# Designing a minibinder for TraM

The target is the transcriptional repressor TraM from Brucella intermedia.

Target sequence: MDDDHLPFDGEVELRPVIGLTRVLGREDLESLTVDALVEHRKLAAKAEALFGDLPEEQRNGISPGGPAYLGYVKAMIAMHAQMTALSSLLGVLGYVPAVPEP

Starting binder: MKSIEEIEKELKELEKEAKKAFGKDAVKMVREFFRGYIENVEENMSPEDHMKLFKKFNKELEKMIEIVEEGNKEMKEELEKKLGLN

A model of the two together, with the target as the first chain:
Amino acid sequence: MDDDHLPFDGEVELRPVIGLTRVLGREDLESLTVDALVEHRKLAAKAEALFGDLPEEQRNGISPGGPAYLGYVKAMIAMHAQMTALSSLLGVLGYVPAVPEP
Amino acid sequence: MKSIEEIEKELKELEKEAKKAFGKDAVKMVREFFRGYIENVEENMSPEDHMKLFKKFNKELEKMIEIVEEGNKEMKEELEKKLGLN
């Protein structure tokens, strides 16, 4: 639970994100945050699609492993990493920006 | 009696305050929503059960975004009404 139990400023795990983004003007920071939200949507859709392509024995957890299963795992890891990045950017921006419809 | 320029200045200040106050609360709600999802994921959860939870979370996240957008719209309309601009 990397960044959902701590404040945005002063947190050591958030320093790389804070340092990169504090110098940005609001328009650039908003654009970055909107892009992150859109990317979260894409990664979620990718993870869902890869899950759907798994054989039943992998979806139910009986037969984990192999290339298809690892593809799903990698997509879920990427999606959760993006969720953390999005959460951090929202904290730096300080409001939820308007986002295009999917 | 206020001039049109004074009314426009006051409207901009009120919109600025409402956006900031609602914005921080909206961010907190979204972050609490992420935390809730994370806390409901169990280490022993099958991929299928995890995906069900994940799909529900994503659906509710999109609803949260719509609520925030609608709340911003309603707040702007209420401020305009309160200032007599409608």
């Amino acid at each position: 639970m990397d960044d959902d139990h701590l404040p945005f400023d002063g947190e050591v795990e958030l320093r790389p994100v804070i340092g990169l983004t504090r110098v940005l003007g609001r328009e650039d920071l908003e654009s970055l945050t909107v892009d992150a939200l859109v990317e979260h949507r894409k990664l979620a859709a990718k993870a869902e699609a890869l899950f759907g392509d798994l054989p039943e024995e992998q979806r139910n957890g009986i037969s984990p492993g192999g290339p298809a299963y690892l593809g799903y795992v990698k997509a879920m890891i990427a999606m959760h990493a993006q969720m953390t990045a999005l959460s951090s950017l929202l904290g730096v921006l300080g409001y939820v920006p308007a986002v295009p419809e999917p | 009696m206020k001039s049109i320029e004074e009314i426009e200045k006051e409207l901009k200040e009120l919109e600025k305050e409402a956006k900031k106050a609602f914005g921080k609360d909206a961010v907190k709600m979204v972050r609490e929503f992420f935390r809730g999802y994370i806390e409901n994921v169990e280490e022993n959860m099958s991929p299928e059960d995890h995906m069900k939870l994940f799909k529900k979370f994503n659906k509710e996240l999109e609803k949260m975004i719509e609520i925030v957008e609608e709340g911003n719209k309603e707040m702007k309309e209420e401020l305009e009404k309160k200032l007599g601009l409608n």

All structures and outcomes here are computed rather than measured, with each effect judged by comparing predicted interfaces.

## Binder helix 2 and the surface around target Met83

Q: Is the variant with binder Phe34 to Ser and Tyr37 to Leu worth pursuing for binding?

A: No, it is predicted to bind worse than the starting design, our initial reference. Phe34 rests on target Met83, Leu86 and Ser87, a patch that little serine only grazes. Leu37 still meets target Met83 but cannot make tyrosine's hydrogen bond to His80. Either loss could matter.

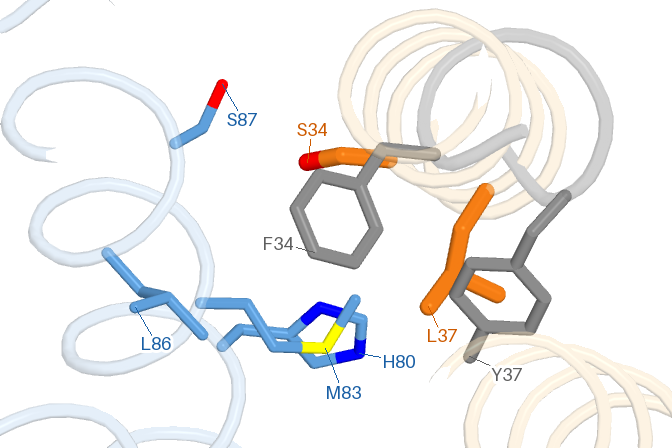
Phe34 to Ser and Tyr37 to Leu near target His80, Met83, Leu86 and Ser87, with old side chains gray, new ones orange and target residues blue. Dashes in these pictures mark polar contacts in a single prediction; the discussion ignores those that don't recur across predictions.

Q: Briefly: Phe34 to Tyr with Tyr37 to Met, and binding?

A: The pair impairs predicted binding. Tyr34 adds a hydrogen bond to target Thr84, while Met37 hardly reaches target His80, which bonds to binder His50 instead. Both variants so far remove Tyr37, suggesting that its ring and hydroxyl are hard to replace.

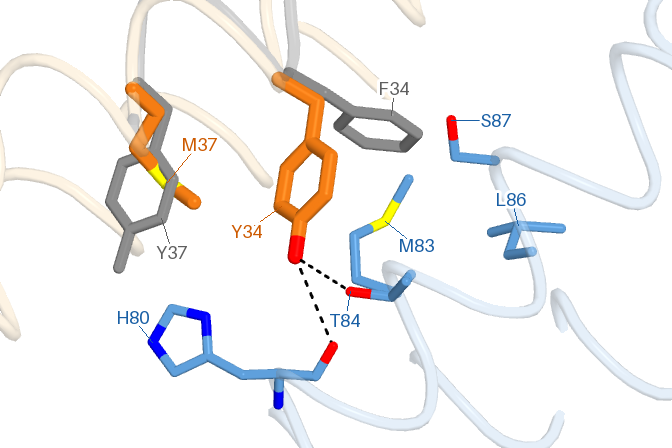
Phe34 to Tyr and Tyr37 to Met near target His80, Met83 and Thr84.

Q: Does Arg31 to Tyr with Leu61 to Phe raise binding?

A: It doesn't; predicted binding is about flat. Tyr31 trades arginine's hydrogen bond to target Ser87 for bonds to the backbone of Ser87 and Gly91, and Phe61 settles against target Leu37 and His40. Other contacts come and go, so gains and losses may cancel. The reference stays.

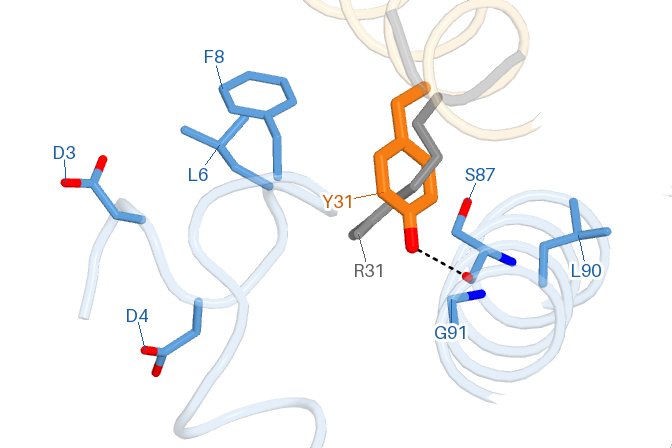
Arg31 to Tyr near target Phe8, Ser87, Leu90 and Gly91.

Q: Weaker or stronger: the binder with Phe34 to Leu and Phe57 to Tyr?

A: Stronger, by prediction, and this becomes the reference. Leu34 keeps only the hydrophobic contact with target Met83, and Tyr57 has no stable partner, so local contacts do not explain the gain. It may arise elsewhere: binder Lys55 forms a salt bridge with target Glu48, binder Arg31 adds a bond to the backbone of target Ser87, and binder Pro47 reaches target Tyr72.

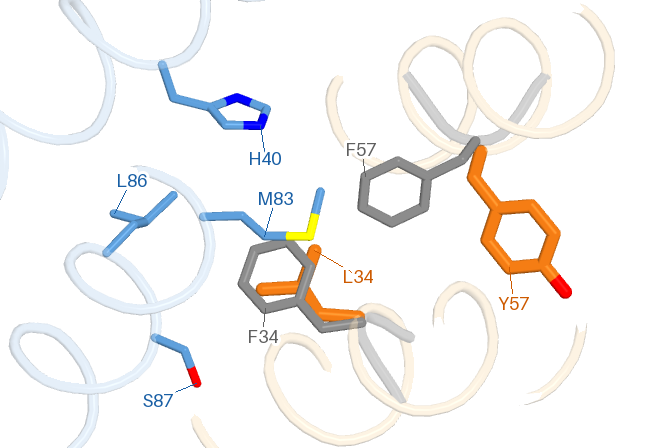
Phe34 to Leu and Phe57 to Tyr near target His40, Met83, Leu86 and Ser87.

Q: How do Arg35 to Tyr and Glu69 to Met alter the way the binder recognises the target?

A: Predicted recognition worsens. Arg35 forms a salt bridge with target Asp9, whereas neutral tyrosine merely brushes target Ser87. Met69 extends its contact from target Ala98 to Val99 as well, which perhaps cannot repay the missing charge pair.

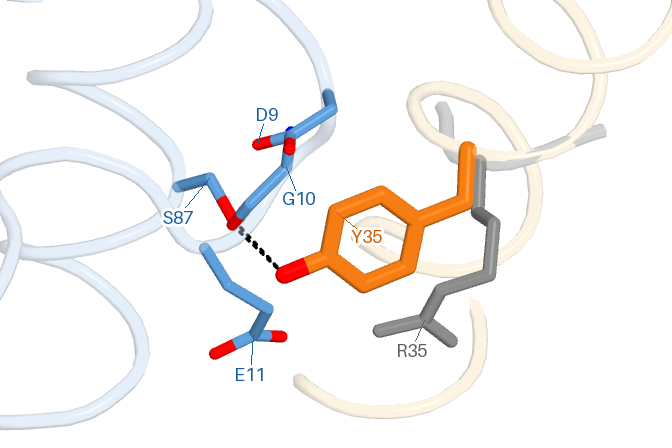
Arg35 to Tyr near target Asp9 and Ser87.

## The helix ends and the faces between them

Q: Is binding better after Gly23 to Phe and Pro47 to Met, or not?

A: Not; it is predicted to be worse. Compact Pro47 nestles among target Phe51, Arg59, Gly61, Tyr69 and Tyr72, and methionine keeps only the aromatic partners. Phe23, in a binder loop, leans on target Tyr95. Beside each replacement a backbone hydrogen bond disappears: binder Lys24 with target Gly94, and binder Glu48 with target Arg59. Glycine and proline may shape the backbone for those bonds.

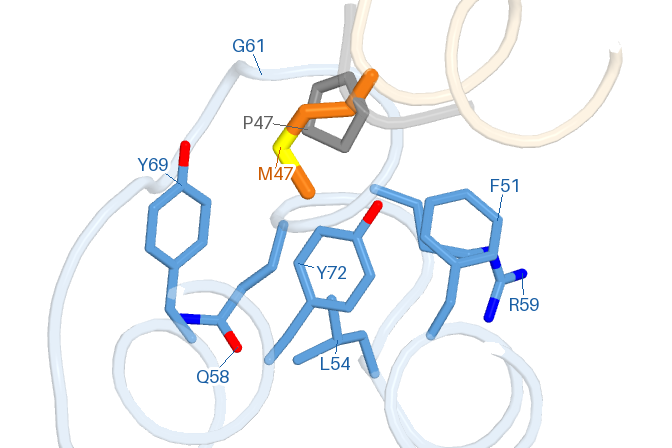
Pro47 to Met near target Phe51, Arg59, Gly61, Tyr69 and Tyr72.

Q: Is the variant with Phe54 to Tyr and Leu61 to Met worth pursuing for binding?

A: No, it is expected to bind worse. On helix 3, Phe54 lies against target Ala44, Met79 and Met83. Tyrosine bonds to target His40 but leaves Met83, suggesting that this greasy patch prefers a nonpolar ring. Met61, like leucine, only skims target His40.

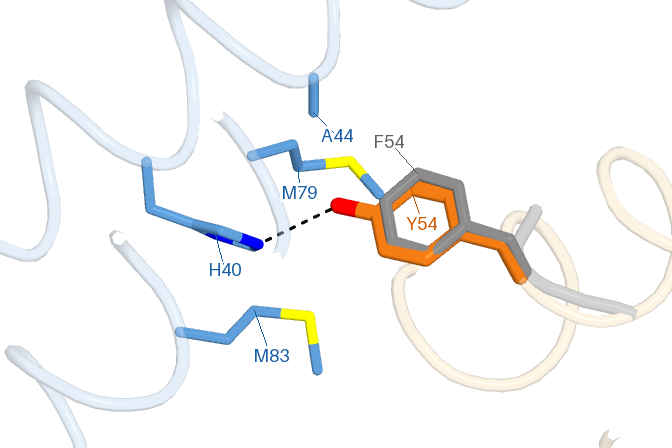
Phe54 to Tyr near target His40, Ala44, Met79 and Met83.

Q: Briefly: Gly23 to Tyr with Arg31 to Asp, and binding?

A: They greatly impair predicted binding. Arg31 hydrogen-bonds to target Ser87 and lies against Gly91; aspartate, shorter and oppositely charged, does neither. Tyr23 meets target Tyr95, but the backbone bond to target Gly94 vanishes again, so both replacements may contribute.

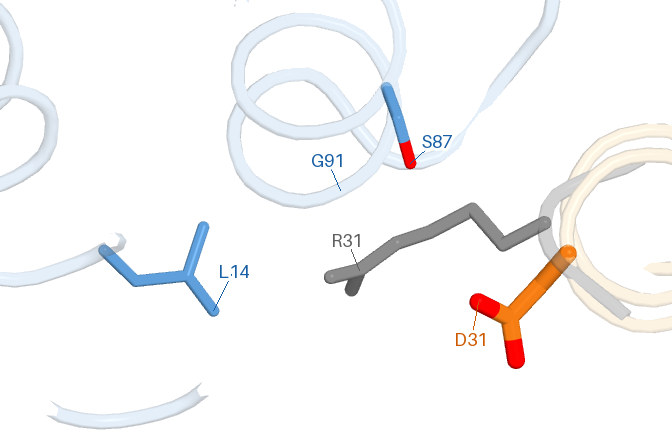
Arg31 to Asp near target Leu14, Ser87 and Gly91.

Q: Does Met51 to Leu with Leu61 to Val raise binding?

A: It doesn't; it lowers predicted binding sharply. Flexible Met51 spans target Glu48, Phe51 and Met76, while branched leucine misses Met76. Val61 loses a faint contact with target His40. Shorter reach is a plausible cause, though these small changes hardly explain so large a drop.

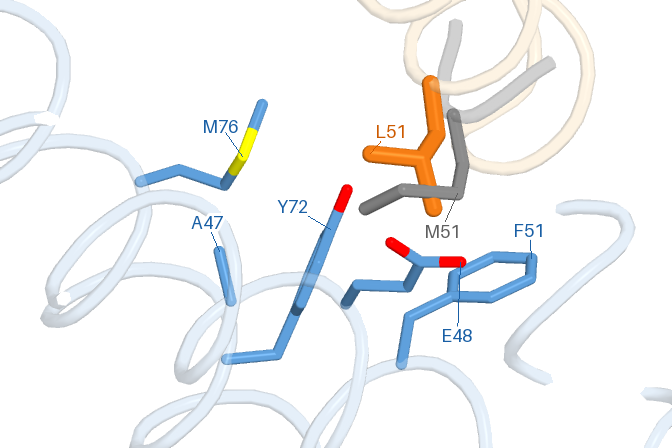
Met51 to Leu near target Glu48, Phe51 and Met76.

Q: Weaker or stronger: the binder with Val27 to Met and Lys55 to His?

A: Weaker, as modelled. Met27 meets the same target residues as valine, Leu90, Gly94 and Tyr95, yet the nearby backbone bond to Gly94 is lost. His55, shorter than lysine and mostly uncharged, gives up the salt bridge to target Glu48.

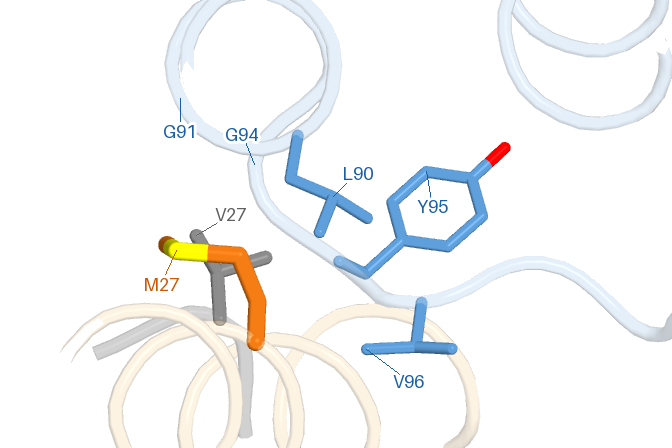
Val27 to Met near target Leu90, Gly94 and Tyr95.

Q: How do Lys24 to Asn and Pro47 to Gln alter the way the binder recognises the target?

A: Computed recognition worsens. Asn24 preserves the bond to target Gly94, which uses only backbone atoms. Polar Gln47 hydrogen-bonds to target Tyr72 but abandons proline's other partners, and the neighbouring backbone bond to target Arg59 breaks. Position 47 thus seems the likelier cause.

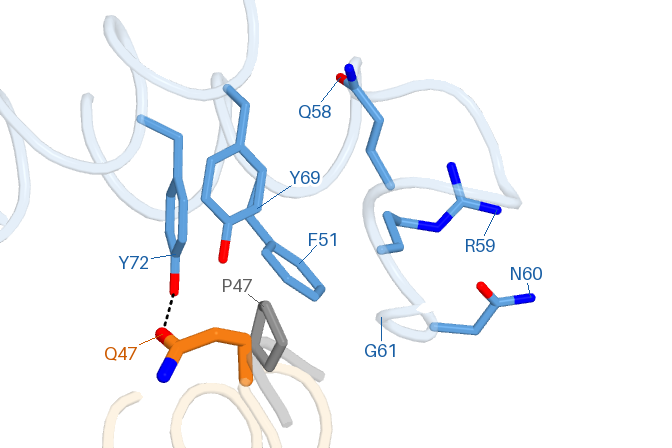
Pro47 to Gln near target Phe51, Arg59, Tyr69 and Tyr72.

Q: Is binding better after Leu34 to Phe and Tyr57 to His, or not?

A: Not better; it is predicted to be about unchanged, so the reference stays. Phe34 regains target Leu86 and Ser87, and His57 grazes target Met83, while the salt bridge to target Glu48 goes. Position 34 apparently accepts either hydrophobic side chain.

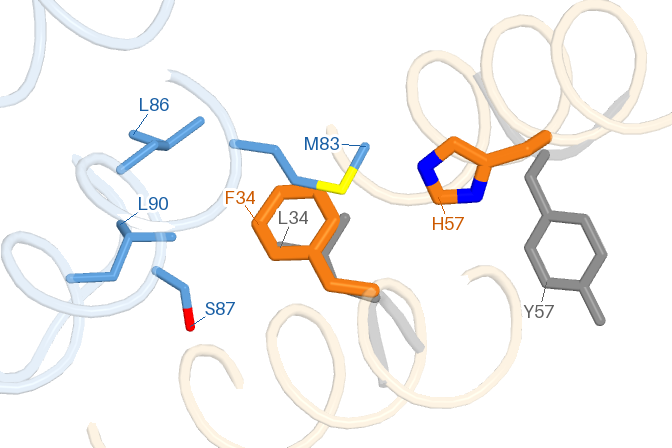
Leu34 to Phe and Tyr57 to His near target Met83, Leu86 and Ser87.

Q: Is the variant with Val27 to Ser and Phe54 to Lys worth pursuing for binding?

A: No, its predicted binding is worse. Ser27 swaps packing against target Leu90 for a bond to its backbone. Lys54 bonds to target His40 and keeps Met79, but leaves Ala44 and Met83. New hydrogen bonds again appear to be poor payment for hydrophobic contact.

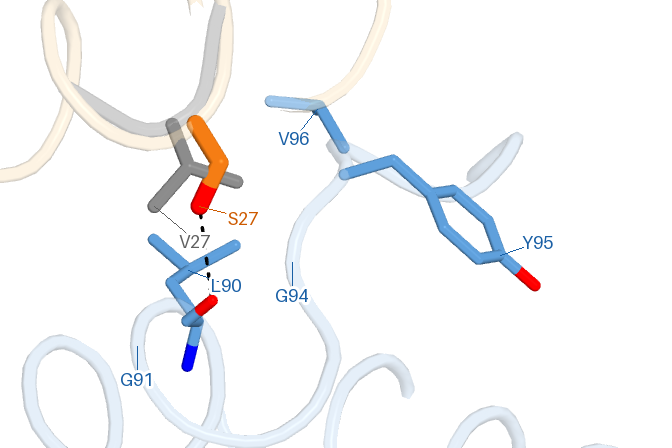
Val27 to Ser near target Leu90, Gly94 and Tyr95.

## Binder helix 3 and its surroundings

Q: Briefly: Glu62 to Lys with Glu69 to Lys, and binding?

A: They severely impair predicted binding. Glu62 pairs with target Arg41; lysine removes that salt bridge and may be repelled. Lys69 loosens the contact with target Ala98 and scarcely reaches Glu101. The salt bridge from binder Lys55 to target Glu48 also disappears.

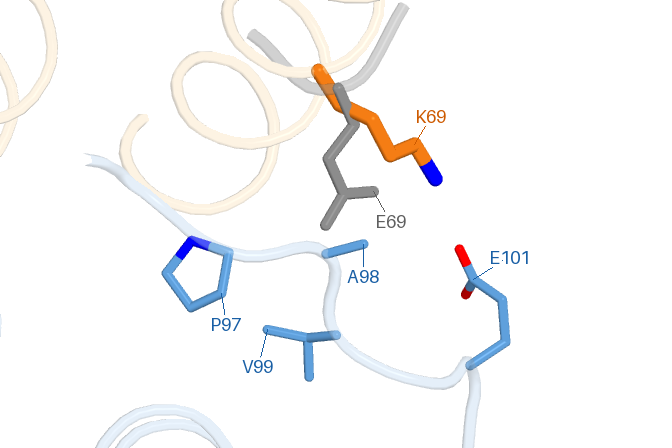
Glu69 to Lys near target Ala98, Val99 and Glu101.

Q: Does Ile65 to Phe with Glu69 to Phe raise binding?

A: It doesn't; it lowers modelled binding. Phe65 keeps isoleucine's contact with target Leu37 and adds Leu86 and Leu90, while Phe69 moves from target Ala98 to Leu37. However, the binder shifts, losing hydrogen bonds to target Gly94 and Ser87. The bulky rings may be prying it out of position.

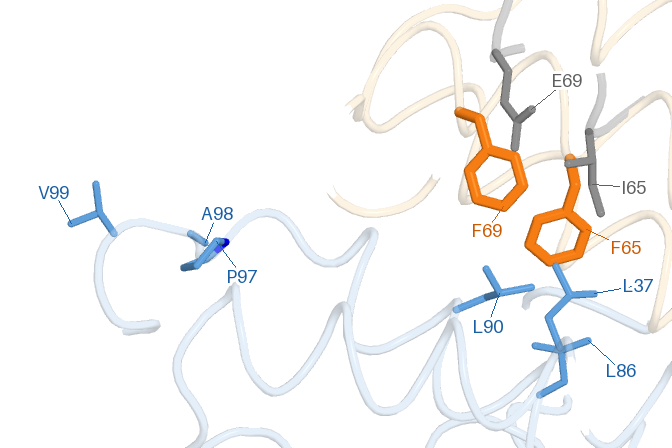
Ile65 to Phe and Glu69 to Phe near target Leu37, Leu86, Leu90 and Ala98.

Q: Weaker or stronger: the binder with Met51 to Leu and Phe54 to Lys?

A: Far weaker, by prediction. This variant cannot be placed reliably on the target, so its contacts are unknown. In the reference these positions cover target Phe51, Met76, Met79 and Met83, and disturbing both plausibly undermines the hydrophobic centre of the interface.

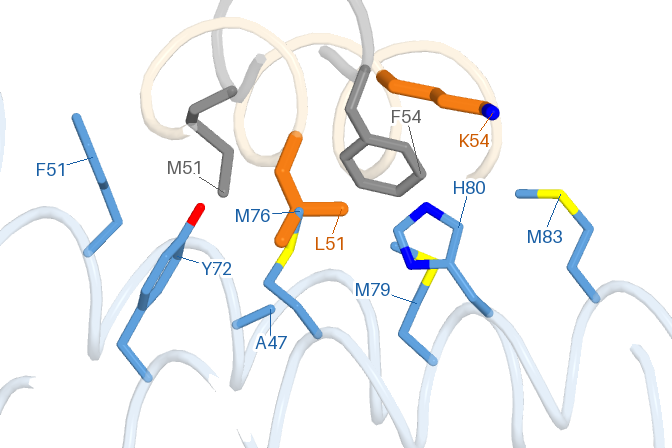
Met51 to Leu and Phe54 to Lys, overlaid on the reference pose, near target Phe51, Met76, Met79 and Met83.

Q: How do Phe33 to Leu and Glu69 to Asp alter the way the binder recognises the target?

A: Predicted recognition improves greatly, and both replacements are kept. Position 33, on helix 2, has no lasting target contact before or after, and the shorter Asp69 touches target Ala98 more lightly than glutamate. The contacts do not explain the gain. Altered packing within the binder is possible, but neither replacement can be credited alone.

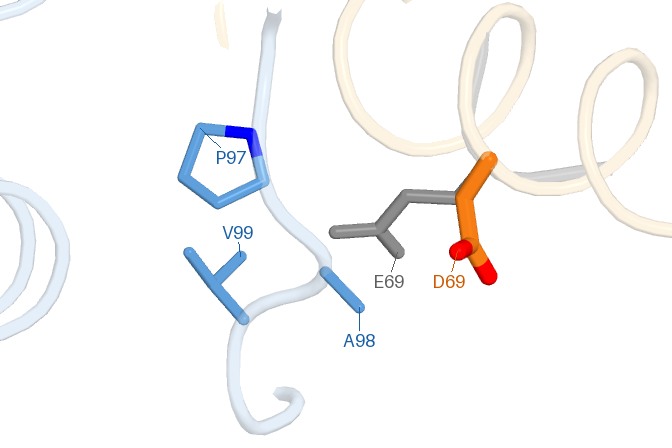
Glu69 to Asp near target Pro97, Ala98 and Val99.

## The whole interface

The best design carries Phe33 to Leu, Phe34 to Leu, Phe57 to Tyr and Glu69 to Asp, and is predicted to bind far better than the start.

Final binder: MKSIEEIEKELKELEKEAKKAFGKDAVKMVRELLRGYIENVEENMSPEDHMKLFKKYNKELEKMIEIVDEGNKEMKEELEKKLGLN

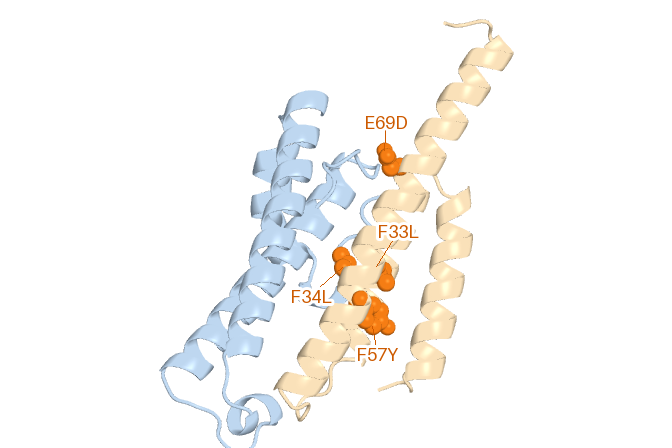
The final complex, with the target pale blue, the binder pale orange and side chains that differ from the start as orange spheres.

What does TraM want from a binder? Replacements come in pairs here, so preferences at single positions are inferences. The predictions favor a hydrophobic centre: flexible Met51, aromatic Phe54 and Leu or Phe at binder position 34, facing target Met76, Met79 and Met83. At the edges they favor compact binder residues: Val27 against target Leu90, Ile65 against target Leu37, and Gly23 and Pro47 beside the backbone hydrogen bonds.

They also favor keeping the binder's polar partners: Arg31 for target Ser87, Tyr37 for target His80, Glu62 for target Arg41 and Lys55 near target Glu48. They disfavor reversing the charge at binder positions 31 or 62, making 54 polar, or putting large rings at 23, 65 and 69. Extra contacts alone are a poor guide, since both improvements involve side chains that touch the target lightly or not at all.